# An antibody Fv against a bacterial DUF4258 domain-containing protein

Target: MKCSQYFLSTRQRPDRQAIALEWIEEVVDHPEHRLHQSDGRLRLWARVPQAEGRWLRVVLLEDGETVHNAFFDRSFRP

Starting heavy chain (HC) and light chain (LC), each numbered sequentially: VH: EVQLVESGGGLVQPGGSLRLSCAASGFDIDDYDMHWVRQAPGKGLEWLGEIDPFAGSTDYADSVKGRFTISADTSKNTAYLQMNSLRAEDTAVYYCARAMYTDEGETIAYWGQGTLVTVSS VL: DIQMTQSPSSLSASVGDRVTITCRASQDIYKNLAWYQQKPGKAPKLLIYSADTLQSGVPSRFSGSGSGTDFTLTISSLQPEDFATYYCQQHFHPRATFGQGTKVEIK

All structures and effects on binding described here come from computational prediction, and none has been measured.

## The light chain and the target's Tyr6 helix

Mutant 1 changes LC Tyr30 to Phe and LC His91 to Phe. LC Tyr30 rests against the target's Tyr6 and Ser9, while LC His91 has no stable contact. The modelled interface improves, and this becomes the baseline. LC Phe30 keeps both neighbours and adds the target's Gln5, so the ring may matter more than the hydroxyl. LC Phe91 makes no stable contact either, though an indirect contribution is possible.

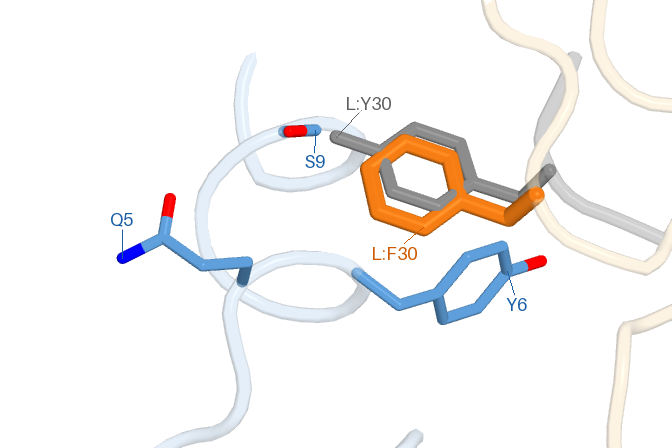
LC Tyr30 to Phe beside target Gln5, Tyr6 and Ser9, with the old side chain gray, the new one orange and target residues blue. Only one of the repeated predictions is pictured each time, with dashes for its possible hydrogen bonds; the description keeps to bonds found in a majority of the models.

Mutant 2 combines HC Phe54 to Gln, LC Phe30 to Met and LC Phe92 to Asn. HC Phe54 lies against the target's Arg74, and LC Phe30 covers Gln5, Tyr6 and Ser9. LC Phe92 touches the target's Tyr6 and Thr10, with a backbone hydrogen bond to Arg13. Predicted affinity falls sharply, and no reliable binding mode emerges. Removing aromatic rings from both chains at once probably costs too much packing.

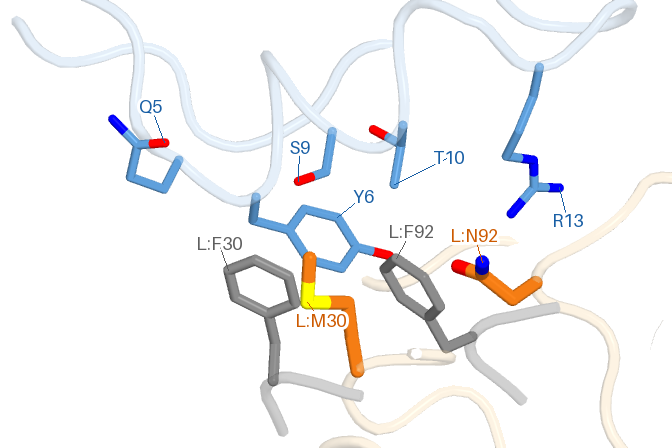
LC Phe30 to Met and LC Phe92 to Asn, with target Gln5, Tyr6, Ser9, Thr10 and Arg13.

## The heavy chain and the target's arginines

Mutant 3 takes HC Asp52 to Tyr and HC Asp103 to Lys. HC Asp52 forms a salt bridge with the target's Arg74. HC Asp103 pairs with the target's Arg43 and Arg57, touches Val59 and bonds through its backbone to Asn69. The mutant is far inferior by the score and cannot be placed with confidence. Both acids are gone, and a lysine among arginines is likely to be repelled.

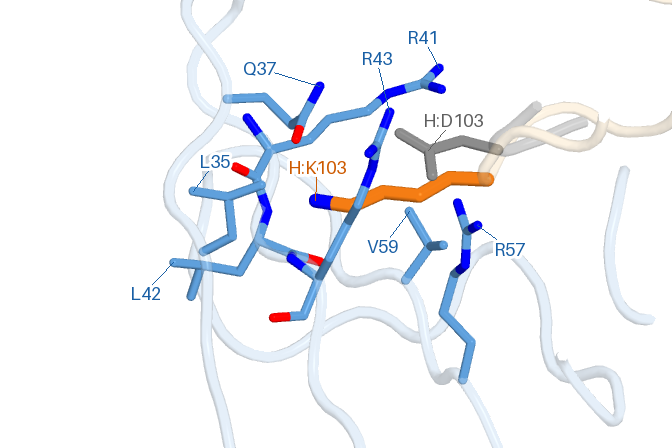
HC Asp103 to Lys, laid onto the earlier pose, with target Leu35, Gln37, Arg41, Leu42, Arg43, Arg57 and Val59.

In mutant 4, the mutations are HC Phe54 to Gln and HC Thr102 to Leu. The phenylalanine lies on the target's Arg74, and the threonine only grazes Arg57 and Phe71. The modelled interface deteriorates. The new residues keep those neighbours, but HC Asp30 and HC Glu106 lose their bonds to Arg74, and HC Glu104 loses its bond to the target's His68. A ring at HC 54 may help hold Arg74 in place, although the leucine could also be responsible.

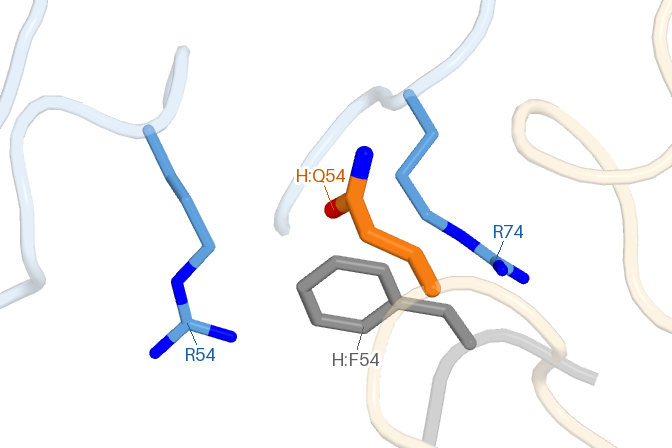
HC Phe54 to Gln, with target Arg54 and Arg74.

## CDR-H3 and its light-chain neighbours

Mutant 5 pairs HC Thr102 to Ile with LC Asn32 to Asp. HC Thr102 sits at the edge of the target's Arg57 and Phe71, and LC Asn32 both touches and hydrogen-bonds to Tyr6. Predicted affinity rises substantially, and both mutations enter the baseline. Their own contacts are unchanged, but HC Glu104 gains packing against the target's Tyr6 and a backbone hydrogen bond to Arg16. Isoleucine may steady CDR-H3, and aspartate may accept the tyrosine's hydrogen bond more strongly. Their shares cannot be separated.

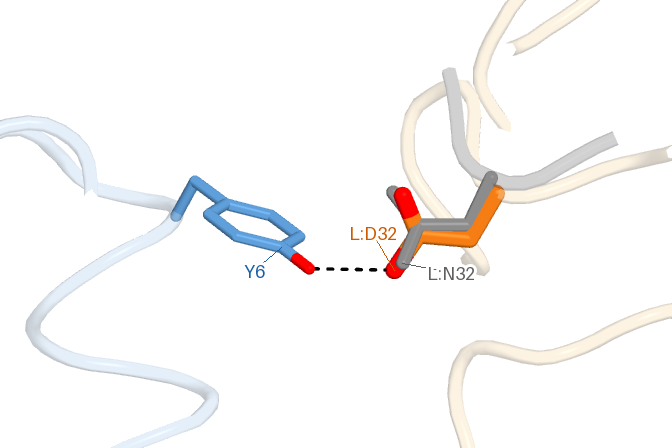
LC Asn32 to Asp, with target Tyr6.

Mutant 6 changes HC Ile102 to Val and HC Glu104 to Pro. The isoleucine has only marginal contacts, whereas the glutamate pairs with the target's Arg41, hydrogen-bonds to His68, lies against Tyr6 and makes backbone bonds to Tyr6 and Arg16. The modelled interface deteriorates severely, leaving no dependable pose. Proline is the likelier cause, since it removes both the charge and the backbone NH and constrains the loop.

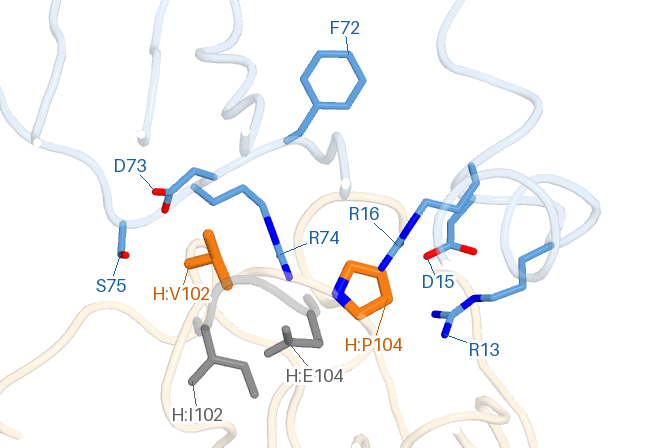
HC Glu104 to Pro and HC Ile102 to Val, laid onto the earlier pose, with target Arg13, Asp15, Arg16, Phe72, Asp73, Arg74 and Ser75.

Mutant 7 carries HC Asp52 to Glu, HC Asp103 to Gly and LC Asp32 to Gln. In the baseline, these aspartates engage, respectively, the target's Arg74, the patch of Gln37, Arg43, Arg57, Val59 and Asn69, and Tyr6. Predicted affinity drops steeply, and the placement of the Fv becomes uncertain. Glycine offers the arginines no counter-charge, and the longer side chains at the other sites may fit poorly.

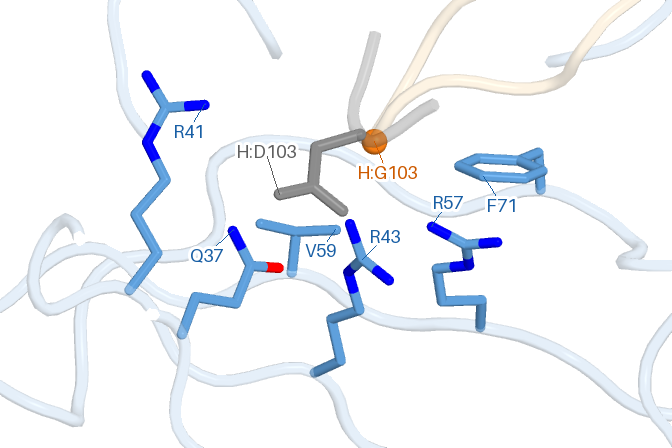
HC Asp103 to Gly, laid onto the earlier pose, with target Gln37, Arg41, Arg43, Arg57, Val59 and Phe71.

Mutant 8 has HC Tyr32 to Phe, HC Asp52 to Pro and HC Asp103 to Thr. The tyrosine touches the target's Ser75, HC Asp52 pairs with Arg74, and HC Asp103 with Arg43 and Arg57. By the score it is much inferior, with no trustworthy complex. Threonine can hydrogen-bond but has no charge, and proline may distort CDR-H2 as well as removing a salt bridge.

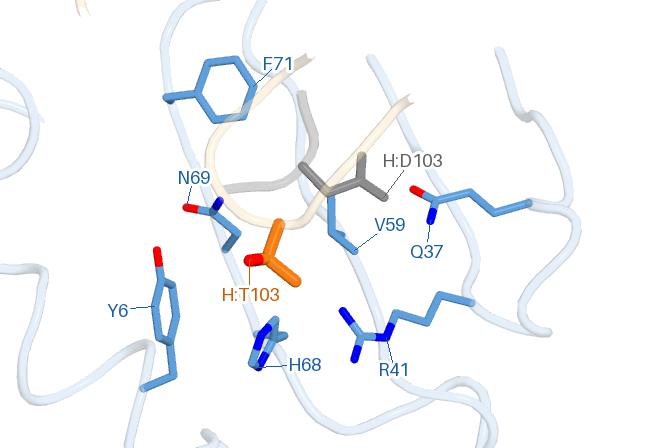
HC Asp103 to Thr, with target Tyr6, Gln37, Arg41, Val59, His68, Asn69 and Phe71.

## CDR-H1, CDR-L1 and the third loops

Mutant 9 changes HC Tyr32 to Asp and LC Phe30 to Met. These rings rest on the target's Ser75 and on its Gln5, Tyr6 and Ser9, respectively. Predicted affinity falls. HC Asp32 only skims Arg74 and Ser75, LC Met30 no longer reaches Ser9, and LC Phe92 loses its packing on Tyr6. HC Asp103 gains a salt bridge to the target's Arg41, but this apparently does not make up for the lost aromatic surface.

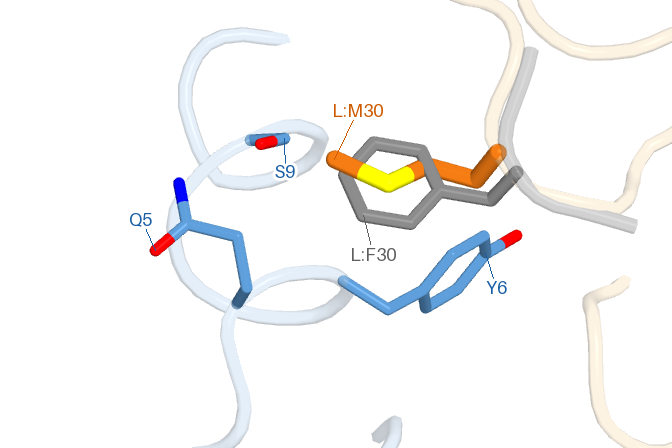
LC Phe30 to Met, with target Gln5, Tyr6 and Ser9.

Mutant 10 brings together HC Asp30 to Trp, HC Asp103 to Ile and LC Phe91 to Glu. The backbone of HC Asp30 bonds to the target's Arg74, HC Asp103 pairs with Arg43 and Arg57, and LC Phe91 brushes Arg13. The modelled interface deteriorates badly, and the prediction settles on no clear pose. A hydrophobic isoleucine probably suits the charged patch poorly, though the other mutations may add to the loss.

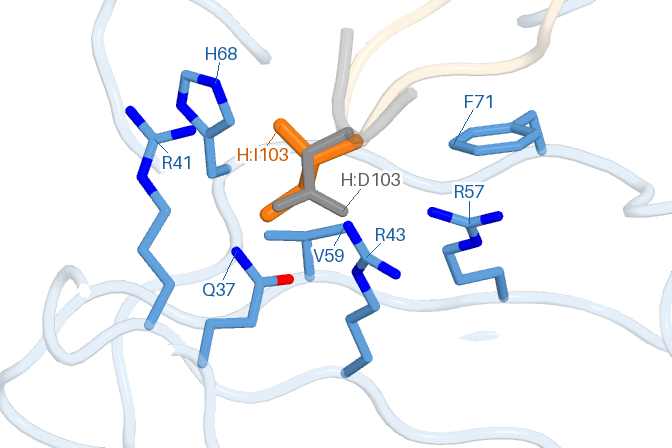
HC Asp103 to Ile, laid onto the earlier pose, with target Gln37, Arg41, Arg43, Arg57, Val59, His68 and Phe71.

Mutant 11 consists of HC Asp31 to Leu, LC Asp32 to Tyr and LC Pro94 to Gln. HC Asp31 touches the target's Arg74 and pairs with Arg77, LC Asp32 bonds to Tyr6, and LC Pro94 lies against Arg13. A large fall in predicted affinity follows, without a credible docking position. Leucine cannot form the salt bridge, and the bulky new tyrosine may crowd the target's Tyr6.

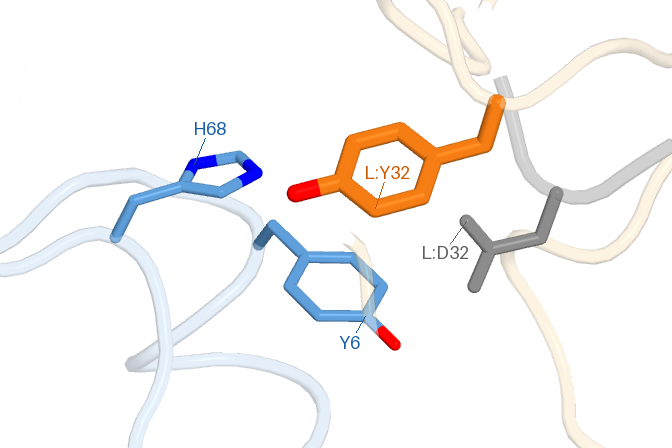
LC Asp32 to Tyr, with target Tyr6 and His68.

Mutant 12 takes HC Asp103 to His and LC Pro94 to Ser. The aspartate engages the target's Gln37, Arg43, Arg57, Val59 and Asn69, and the proline rests on Arg13. The result is far inferior by the score. HC His103 touches only Gln37, and LC Ser94 just grazes the target's Arg13 and Pro14. HC Glu104 also loses its bonds to the target's Arg41 and His68, and HC Phe54 leaves Arg74. This suggests that the acid at HC 103 helps seat neighbouring residues too.

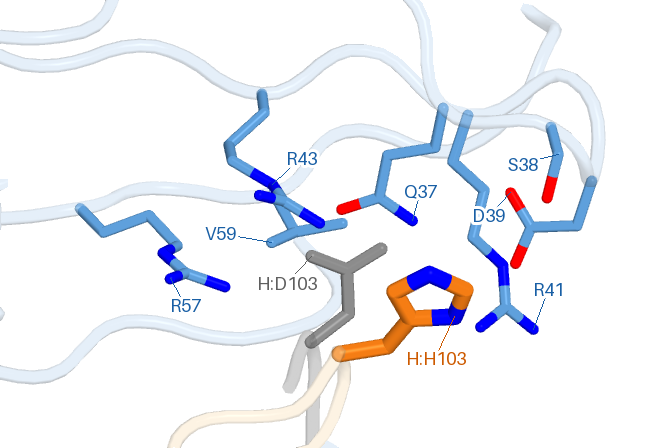
HC Asp103 to His, with target Gln37, Ser38, Asp39, Arg41, Arg43, Arg57 and Val59.

## Around the target's Arg54 and Arg74

Mutant 13 introduces HC Asp30 to Arg, HC Phe54 to Tyr and HC Ser57 to Lys. HC Asp30 bonds to the target's Arg74 through its backbone, HC Phe54 lies against Arg54 and Arg74, and HC Ser57 has no lasting contact. Predicted affinity rises, making this the baseline. HC Arg30 keeps the backbone bond, which plausibly explains why charge reversal is tolerated. HC Tyr54 stays on Arg74 alone, and HC Lys57 brushes the target's Pro14. HC Asp31 gains contact with the target's Ser75, while HC Asp103 trades Arg57 for Arg41. These shifts do not clearly explain the gain.

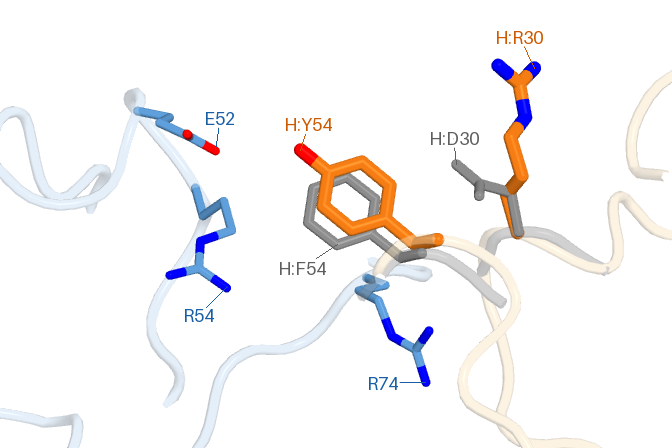
HC Phe54 to Tyr and HC Asp30 to Arg, with target Glu52, Arg54 and Arg74.

Mutant 14 combines HC Tyr54 to Lys, HC Glu104 to His and LC Phe91 to Gln. The tyrosine covers the target's Arg74, the glutamate engages Tyr6, Arg16, Arg41, His68 and Asn69, and the phenylalanine lightly touches Arg13. The modelled interface deteriorates greatly. HC Lys54 finds no stable partner, HC His104 retains only the backbone bond to Arg16, and LC Gln91 remains marginal. HC Arg30 and HC Asp31 also lose touch with Arg74. Adding a positive charge and removing an acid both probably work against this basic surface.

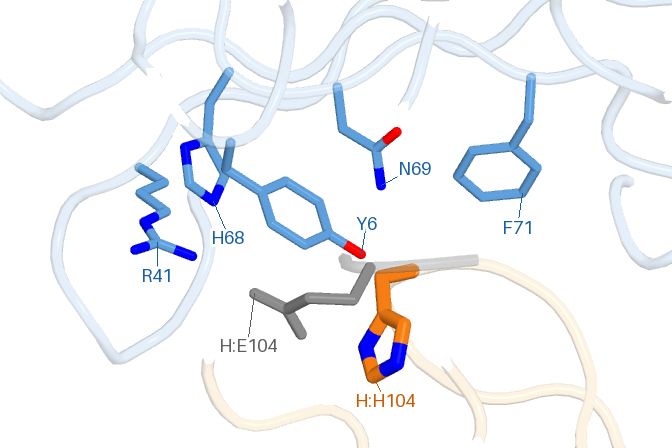
HC Glu104 to His, with target Tyr6, Arg41, His68, Asn69 and Phe71.

Mutant 15 changes HC Asp33 to Glu and returns LC Asp32 to Asn. The former pairs with the target's Arg74, and the latter bonds to Tyr6. It proves inferior by the score. LC Asn32 keeps its contacts, but HC Glu33 loses the salt bridge despite having the same charge, suggesting that length matters. HC Asp31 slips off the target's Ser75, although HC Tyr54 gains Arg54 and HC Asp103 regains Arg57. The reversal at LC 32 may also contribute.

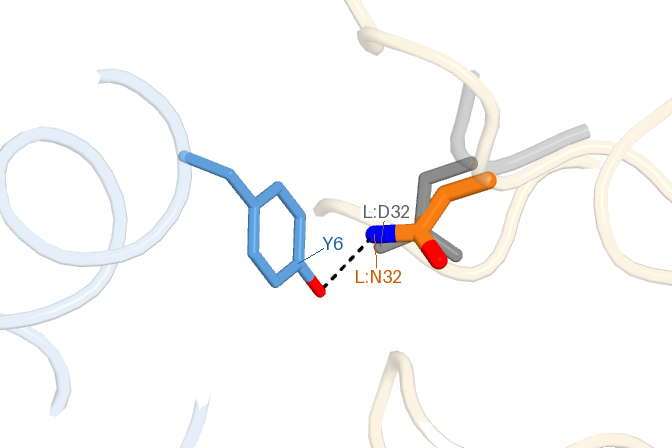
LC Asp32 to Asn, with target Tyr6.

Mutant 16 makes HC Ala55 to Glu, HC Ala99 to Ser and HC Thr107 to Val. None of the old residues has a stable contact with the target. The modelled interface improves, and all three are carried into the baseline. HC Glu55 forms a salt bridge with the target's Arg54, against which HC Tyr54 now packs as well. The new charge pair is the most plausible reason, although HC Ser99 and HC Val107, still out of contact, could affect loop shape.

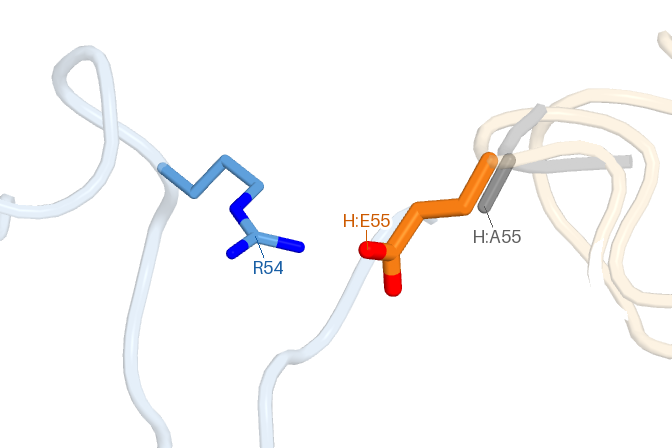
HC Ala55 to Glu, with target Arg54.

Mutant 17 carries HC Asp31 to Gln, HC Pro53 to Thr and LC Asp32 to Glu. HC Asp31 touches the target's Arg74 and Ser75 and pairs with Arg77, HC Pro53 grazes Arg74, and LC Asp32 bonds to Tyr6. Predicted affinity falls. HC Gln31 keeps the packing but loses the salt bridge, HC Thr53 gains a hydrogen bond to Arg74, and LC Glu32 still bonds to Tyr6. HC Glu104 loses its backbone bond to the target's Asn69. The new bond seems too little compensation for these losses.

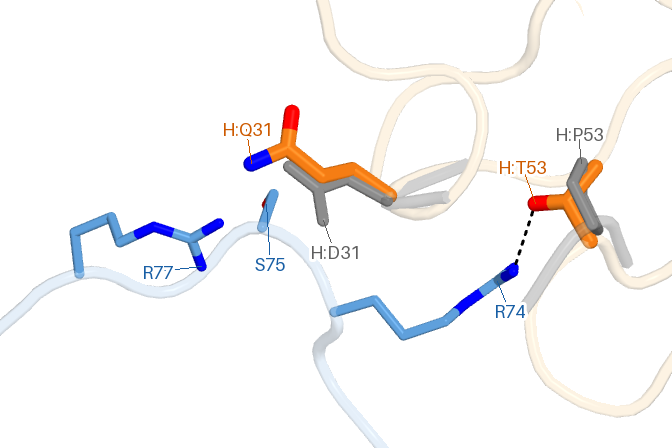
HC Asp31 to Gln and HC Pro53 to Thr, with target Arg74, Ser75 and Arg77.

## The whole interface

The best design is mutant 16, which also inherits the mutations of mutants 1, 5 and 13. Its predicted affinity is far above that of the starting Fv, and its interface is modelled with confidence.

Final sequences: VH: EVQLVESGGGLVQPGGSLRLSCAASGFDIRDYDMHWVRQAPGKGLEWLGEIDPYEGKTDYADSVKGRFTISADTSKNTAYLQMNSLRAEDTAVYYCARSMYIDEGEVIAYWGQGTLVTVSS VL: DIQMTQSPSSLSASVGDRVTITCRASQDIFKDLAWYQQKPGKAPKLLIYSADTLQSGVPSRFSGSGSGTDFTLTISSLQPEDFATYYCQQFFHPRATFGQGTKVEIK

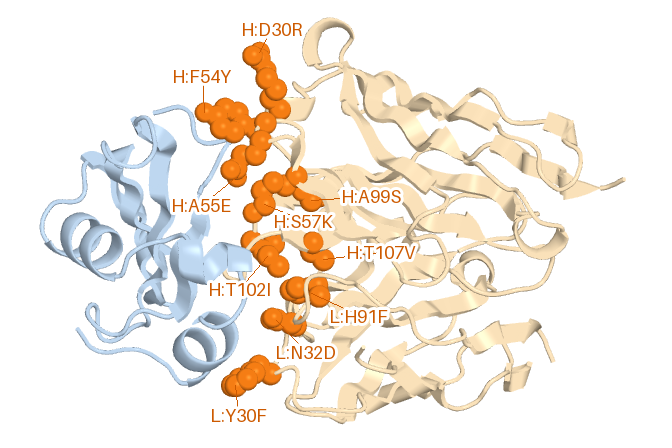
The final complex, with the target pale blue, the binder pale orange and side chains that differ from the start as orange spheres.

The predictions favor acids facing the target's arginines. HC Asp103 and HC Glu104 both pair with the target's Arg41, and every mutant replacing either fares much worse, though always alongside other mutations. HC Asp33, HC Asp52 and HC Glu106 hold the target's Arg74, HC Asp31 meets Arg77, and HC Glu55 reaches Arg54.

They also favor aromatic packing: HC Tyr54 against the target's Arg54 and Arg74, HC Tyr32 on Ser75, and the unvaried HC Tyr101 along Phe71 and the Arg74 loop. On the target's Tyr6 helix, the preferred arrangement is LC Phe30 and LC Phe92 with a short hydrogen-bond acceptor, aspartate, at LC 32. LC Pro94 rests on the target's Arg13.

The modelled results argue against neutral or basic residues at HC 103 and HC 104, flexible replacements for the contacting rings, and assuming that glutamate can stand in for aspartate. The room for change appears to lie where side chains make little contact, as at HC 30, HC 55 and HC 102, with the central acids left intact.